# Fitting a minibinder to a CBS domain protein

The surface this minibinder covers, on a CBS domain containing protein from Pseudoalteromonas, is mostly helical. It offers a stretch of leucine, methionine and valine side chains, accompanied by polar and charged groups that include a histidine, a glutamine and an arginine in a nearby loop.

Target sequence: MTKTIADLMTRNVLSIDLDNSMLDLHQMMKDHNVRHIPVLENGCFYGMVTQKSVLAKTMYLLDKYGVNALQRREKQVPVSELVDKDVVFANQTMPLTDAARFFLNNRHGCLPIVDDENQLLGIVTSSDFVRLSLTLLEG

Starting binder, 85 residues long: DTFRALEKIKKLIEFLIEFVDDPEMRRFVEAIHQRVVFIFKNGSYDKEDLKDIRKAFEKLKKEYPDHDFTDFFEFLLKILKKLAD

Co-folded model of the target and the binder:
């Protein structure tokens, strides 16, 4: 009866490499309507980028270089300048109660699920818990 | 100058629309966008237009005080305040 994060996580995870550009990242977020994207280095989990960090860098580029240069400058900004390496992540055996407590304090956050070899196994979001709650209430 | 600052605002609004998933916030931001686009289409604006745009973002900041976009609204407001002289 006890469920773990492995039972809830999304396994077919959208990710981006450190060597990709901010423009690649921006397009991926737009095309897939996602707020958080795991970043990989040589196939291993490295960190996270968020729409917040993309918007913050956009404000910087606009202020420094103006509107006409924005797209060109986004091509020149590597994902490594946007990535947050200081992120909470978990293994797939994390109890769902621990994950739920994380999301109580991180309402729109994303929890990457990583194995002992730093392979990205999946992600969990607060929306996954909303979906679980709906299933339980309806079932 | 004023139109260059409005260009920055228009581009930032377009970025914001791409990332807003709250339907009420999206409708509000889109209404502001339409107003800015109208200014560019007409090639003119008055100080009341700038005040209305500024007040709209002040309202968004007030209604969504701890949102991920708070710093973004503050940045937009700084640009708009410079235009108000």
């Amino acid at each position: 009866m006890t469920k773990t994060i492995a039972d809830l996580m999304t396994r077919n995870v959208l990710s981006i490499d450190l060597d990709n550009s901010m423009l690649d990242l921006h397009q991926m977020m737009k095309d897939h309507n996602v707020r958080h994207i795991p970043v990989l280095e040589n196939g291993c989990f490295y960190g996270m980028v968020t729409q917040k960090s993309v918007l913050a860098k956009t404000m910087y580029l606009l202020d420094k270089y103006g509107v006409n240069a924005l797209q060109r400058r986004e091509k020149q900004v590597p994902v490594s300048e946007l990535v947050d390496k200081d992120v909470v992540f978990a293994n797939q055996t994390m109890p769902l109660t621990d994950a739920a407590r994380f999301f109580l304090n991180n309402r729109h956050g994303c929890l990457p699920i990583v194995d002992d070899e730093n392979q990205l196994l999946g992600i969990v979001t607060s929306s996954d818990f909303v979906r679980l709650s709906l299933t339980l209430l309806e079932g | 100058d004023t139109f260059r600052a409005l260009e920055k605002i228009k581009k930032l609004i377009e970025f914001l629309i791409e990332f807003v998933d709250d339907p009420e916030m999206r409708r509000f931001v889109e209404a502001i966008h339409q107003r800015v686009v109208f200014i560019f289409k007409n090639g003119s604006y008055d100080k009341e237009d700038l005040k209305d745009i500024r007040k709209a973002f002040e309202k968004l900041k007030k209604e969504y005080p701890d949102h991920d976009f708070t710093d973004f609204f503050e940045f937009l407001l700084k640009i708009l305040k410079k235009l108000a002289d």

The binder meets this surface with helix 1, helix 4 and some loop residues. Each step below mutates the best design so far and is compared with it. All structures and shifts in binding described here come from computation, and none has been checked by experiment.

## Step 1: L12Y/E18D

Both mutations fall in binder helix 1. L12 rests against the target's M59 and L62, while E18 forms a hydrogen bond with target H26 and a salt bridge with target K30. The pair is predicted to weaken binding.

The mutant cannot be placed reliably on the target, so its contacts are unknown. Tyrosine may be too bulky, or aspartate too short to reach the glutamate's partners.

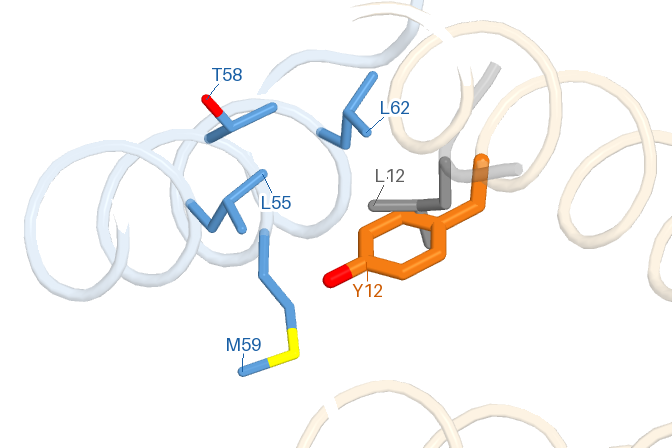
L12Y, with the old side chain in gray, the new one in orange, and target residues L55, T58, M59 and L62 in blue. Dashes in these pictures mark polar contacts in a single prediction; a bond that most other predictions lack is treated as absent in the text.

## Step 2: L12A/D71N

This time the leucine facing target M59 and L62 shrinks to alanine, and binder D71, which grazes M59 from helix 4, loses its charge. The design ranks about the same and is not kept.

A12 just brushes target L62, N71 still grazes M59, and binder D68 gains a hydrogen bond to target Q51. The leucine's packing may be dispensable, or other changes may offset its loss.

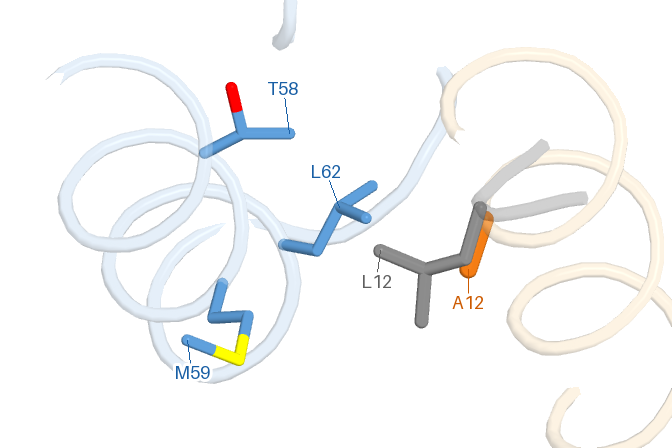
L12A beside target residues T58, M59 and L62.

## Step 3: E7W/F19K

In helix 1, E7 lies against target V67, and F19 sits among target M29, Q51 and L55. Replacing both ranks lower.

No dependable bound structure emerges. Putting a lysine's charge into a largely nonpolar site is a plausible cost, though the tryptophan could contribute.

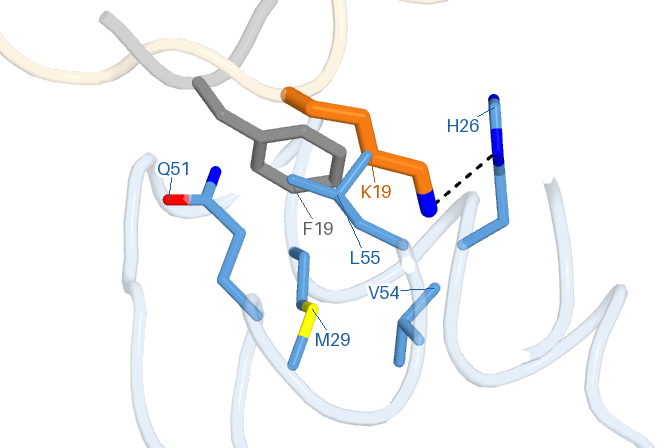
F19K with target residues H26, M29, Q51, V54 and L55.

## Step 4: K11M/F19M

Methionine replaces both binder K11, which leans on target L62 and L70, and F19, the ring against target M29, Q51 and L55. The combination is predicted to impair binding.

The new contacts are uncertain. Methionine is nonpolar, but its flexible chain may be a poor substitute for a flat ring. The effect of K11M cannot be separated out.

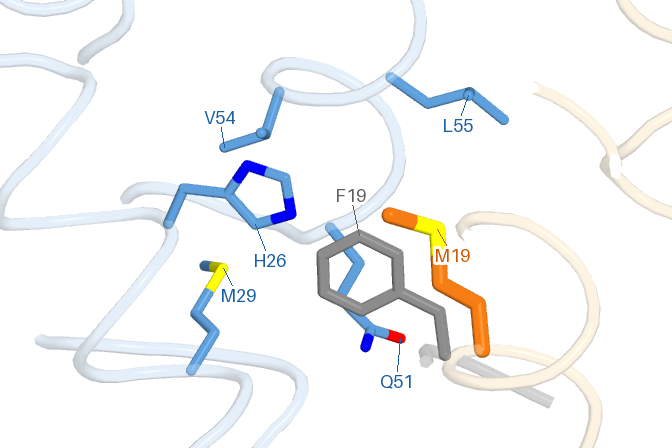
F19M near the target's M29, Q51, V54 and L55.

## Step 5: D21L/D71L

Two binder aspartates become leucines: D21, in a loop, forms a salt bridge with target R35, whereas D71 only skims target M59. This change is predicted to be harmful.

How the mutant would dock is unclear. Leucine cannot pair with arginine's charge, and removing the charge at position 71 is tolerated in step 2, so the lost salt bridge is the likelier cause.

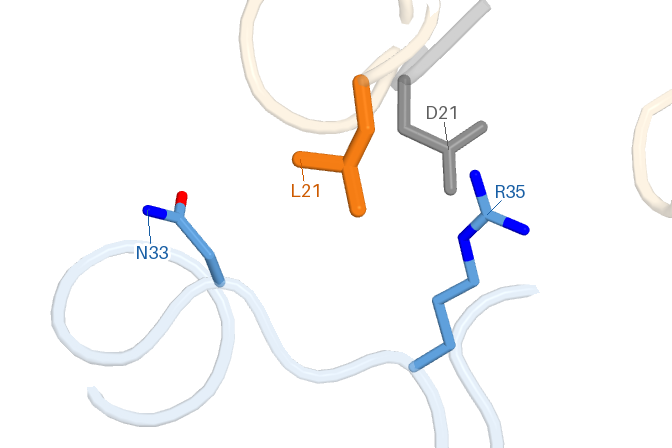
D21L alongside target residues N33 and R35.

## Step 6: F19L

Binder F19 now changes alone, giving up the ring that meets target M29, Q51 and L55. Predicted binding weakens.

The complex is too uncertain to inspect, but the single mutation shows that being hydrophobic is not enough here. The site probably favors phenylalanine's longer reach and flat face.

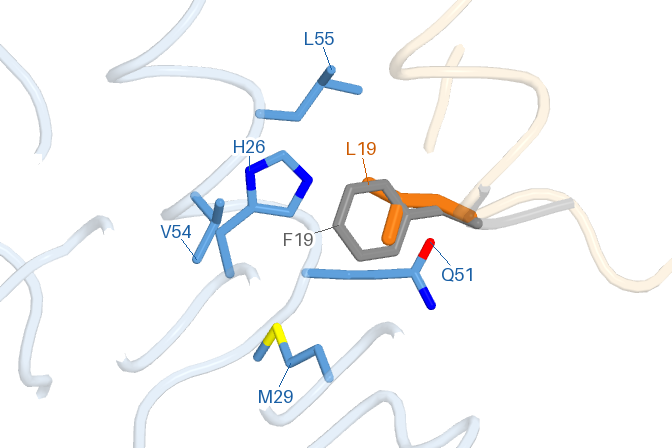
F19L among target residues M29, Q51, V54 and L55.

## Step 7: F15Q

One helical turn from F19, binder F15 contacts the target's H26, L55, T58 and L70. With glutamine in its place, the design ranks lower.

There is no trustworthy picture of the new interface. A polar amide may be poorly suited to this partly greasy patch, where it could lose water without finding hydrogen bond partners.

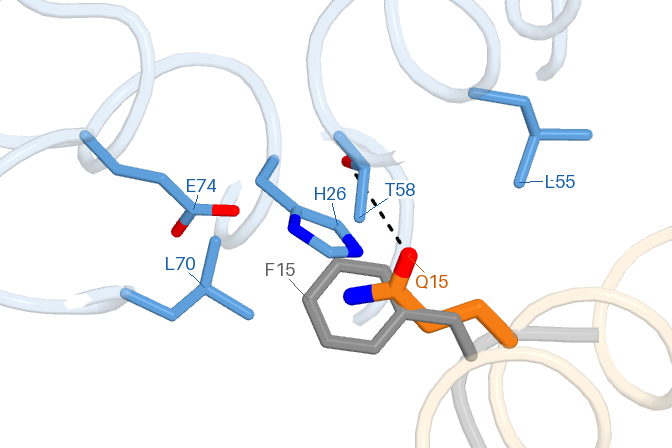
F15Q with target residues H26, L55, T58 and L70.

## Step 8: E7M/F15K

Binder E7, next to target V67, becomes methionine, and lysine takes over F15's place by target H26, L55, T58 and L70. Together they are predicted to impair binding.

The binder's placement is unresolved. The result fits the idea that position 15 prefers a nonpolar side chain, although E7M may share responsibility.

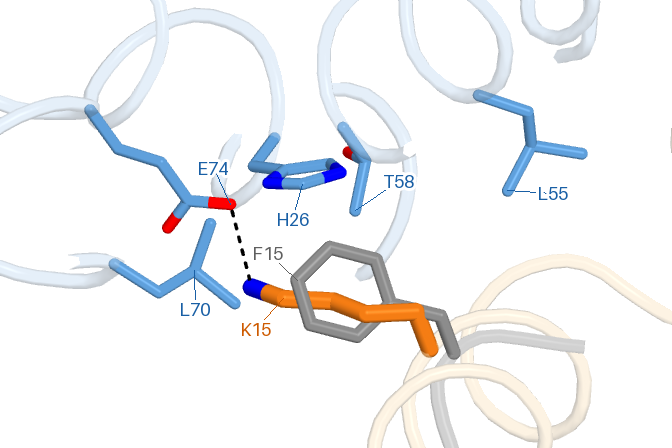
F15K near the target's H26, L55, T58 and L70.

## Step 9: E7Q/F75L

These mutations span both contacting helices: E7 touches target V67, and F75, in helix 4, lies across target M59 and D63. The mutant ranks lower.

Its contacts cannot be read with confidence. Leucine may cover M59 less well than the ring does, or the charge at position 7 may matter.

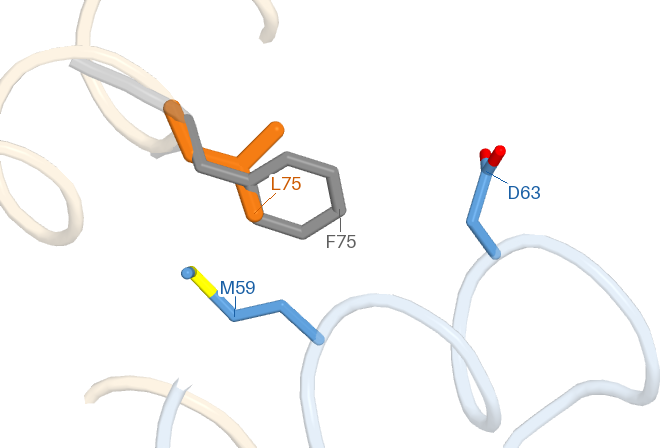
F75L beside target residues M59 and D63.

## Step 10: F19L/A84I

Leucine again replaces the ring facing target M29, Q51 and L55, now joined by a mutation at A84, a helix 4 residue with no lasting target contact. The pair is predicted to weaken binding.

As in step 6, no convincing complex results. F19L could account for this alone, and the isoleucine near the binder's end does not rescue it.

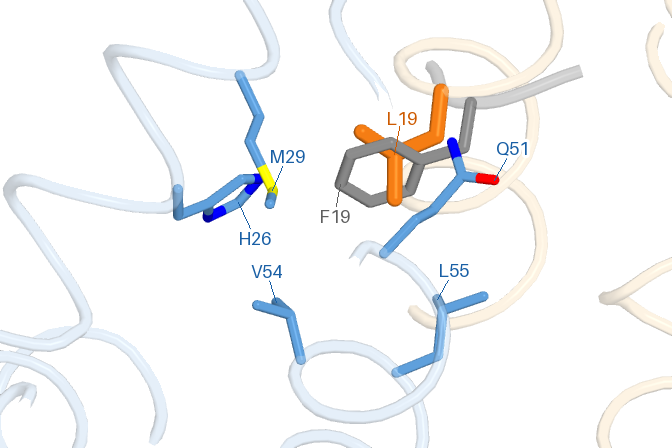
F19L with the target's H26, M29, Q51, V54 and L55.

## Step 11: F72Y/F75M

In helix 4, F72 presses against target L55 and M59, and F75 against target M59 and D63. Changing both rings is predicted to be harmful.

The bound arrangement is in doubt. Tyrosine's added hydroxyl may fit badly against nonpolar neighbors, or methionine may fail to reproduce the packing of F75.

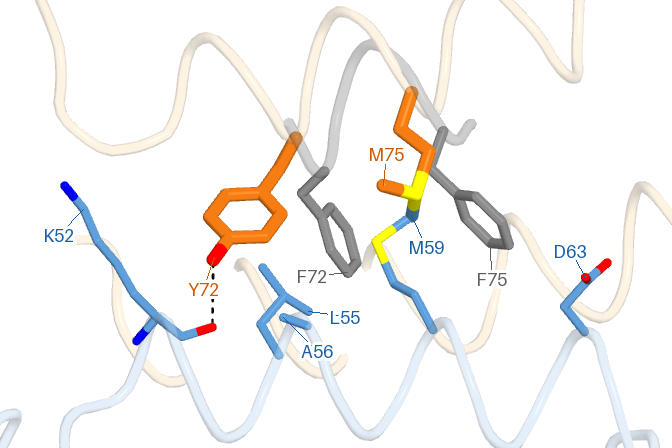
F72Y/F75M with target residues K52, L55, A56, M59 and D63.

## Step 12: K8Y

Binder K8, in helix 1, makes only glancing contact with target L62, D63 and V67. A tyrosine here ranks lower, leaving the starting sequence as the best design so far.

Without a reliable model of the complex, the cause is open. The rigid ring might crowd the interface, or the lysine's charge might be useful near D63.

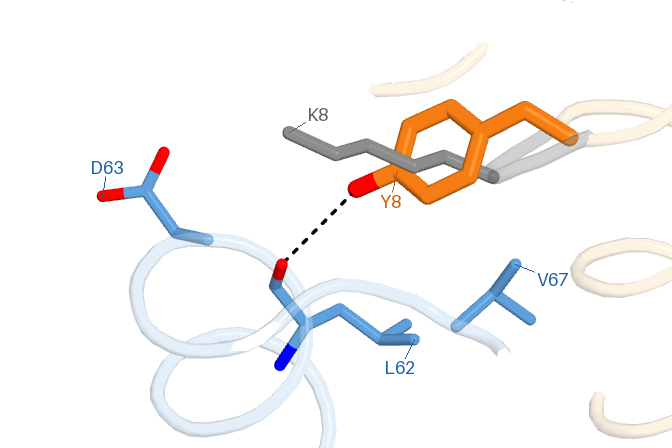
K8Y near target residues L62, D63 and V67.

## Step 13: H67P/F72S

Binder H67 sits in a loop without any consistent target contact, while F72 lies against target L55 and M59. Swapping them for proline and serine is predicted to improve binding, and both mutations are carried forward.

P67 lightly touches target K52, and S72 only brushes L55 and M59. Elsewhere, binder L16 settles against target L55, and binder L12 loses its packing against target L62. Proline may stiffen the loop, and a small residue at 72, unlike the earlier tyrosine, may let the helices seat differently. Neither mutation is tested alone, so neither can take the credit.

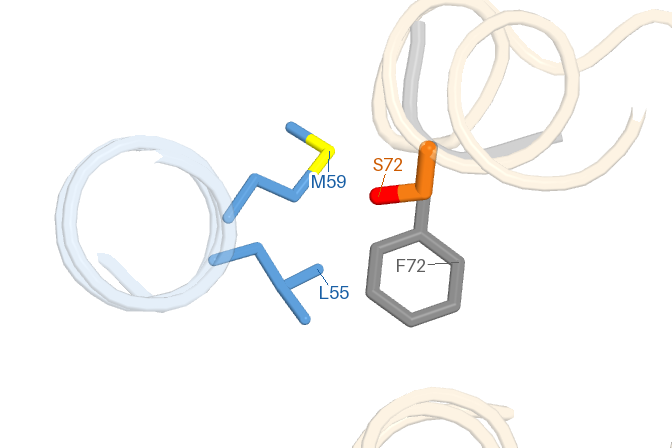
F72S beside target residues L55 and M59.

## Step 14: F15I

In the design carrying H67P/F72S, binder F15 meets target H26, V54, L55 and T58. Isoleucine at this position is predicted to strengthen binding greatly, and the mutant becomes the best design so far.

I15 keeps only the contact with H26, so the contacts do not explain the gain. Unlike glutamine or lysine, isoleucine is nonpolar, and its compact shape may let the surrounding interface fit better. Those polar replacements were made in the starting sequence, however, so the comparison is imperfect.

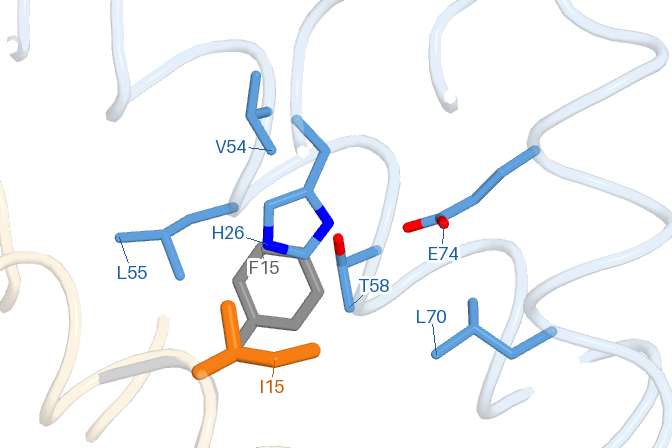
F15I with target residues H26, V54, L55, T58 and L70.

## Step 15: F19W

Binder F19, now nestled among target M29, Q51, V54 and L55, is exchanged for a larger aromatic residue. The design ranks far lower, and phenylalanine stays.

W19 retains Q51, V54 and L55 and adds a backbone hydrogen bond with target R35. It loses M29, however, and the hydrogen bond from binder D68 to target Q51 disappears. The bigger ring probably disturbs a close fit by more than the new bond repays.

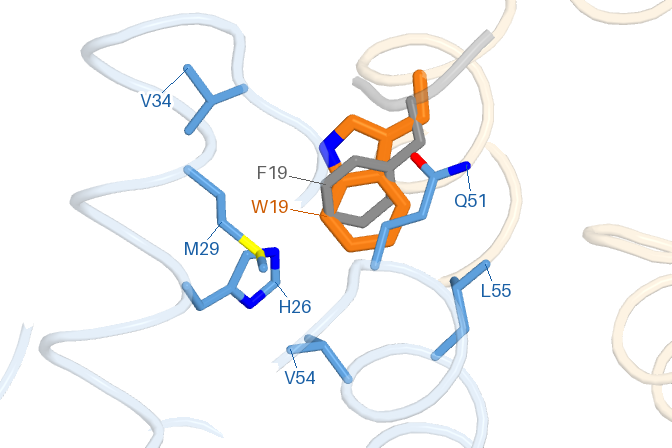
F19W among target residues M29, V34, Q51, V54 and L55.

## Step 16: I13L

I13 belongs to binder helix 1 but has no persistent contact with the target. Leucine is predicted to be harmless, with no clear benefit, and is not adopted.

L13 also stays off the target, which may be why exchanging such similar side chains matters little.

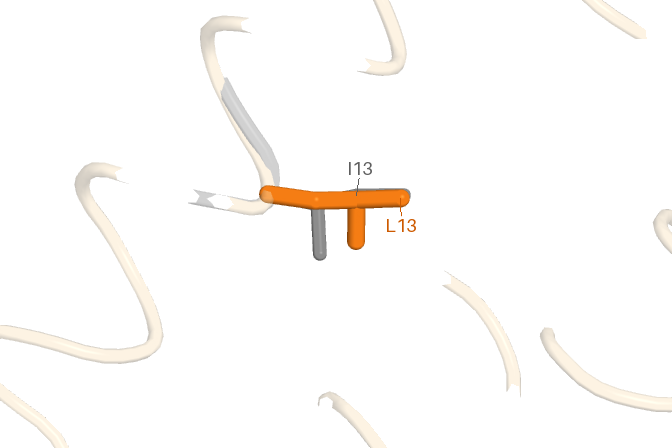
I13L, with no target residue near enough to be drawn.

## The resulting design: F15I/H67P/F72S

The best design overall comes from step 14. It ranks far higher than the start, and its interface is predicted with confidence.

Final sequence: DTFRALEKIKKLIEILIEFVDDPEMRRFVEAIHQRVVFIFKNGSYDKEDLKDIRKAFEKLKKEYPDPDFTDSFEFLLKILKKLAD

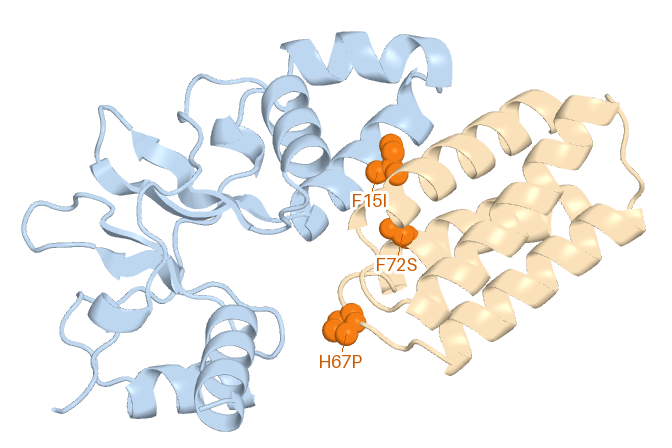
The final complex, with the target in pale blue, the binder in pale orange, and the F15I/H67P/F72S side chains as orange spheres.

## What this target wants from a binder

The predictions favor phenylalanine at binder position 19, against target M29, Q51, V54 and L55. Leucine and tryptophan each rank lower there, as do pairs containing lysine or methionine. At position 15, beside target H26, they favor compact, nonpolar isoleucine and argue against polar or charged replacements. Binder L16 and F69 add cover for target L55, L12 and F75 meet target M59, and E7, K8 and K11 lie along target V67.

Around this nonpolar center, the favored design keeps polar links from binder E18 to target H26, D21 to target R35, and D68 to target Q51. Shortening E18, making D21 hydrophobic or removing the F75 ring looks risky, though that evidence comes from paired mutations. Proline at 67 and serine at 72 are likewise supported only as a pair.

Finally, the predictions discourage adding bulk for its own sake. Every design that introduces tyrosine or tryptophan ranks lower, while both improvements include trading a phenylalanine for something smaller.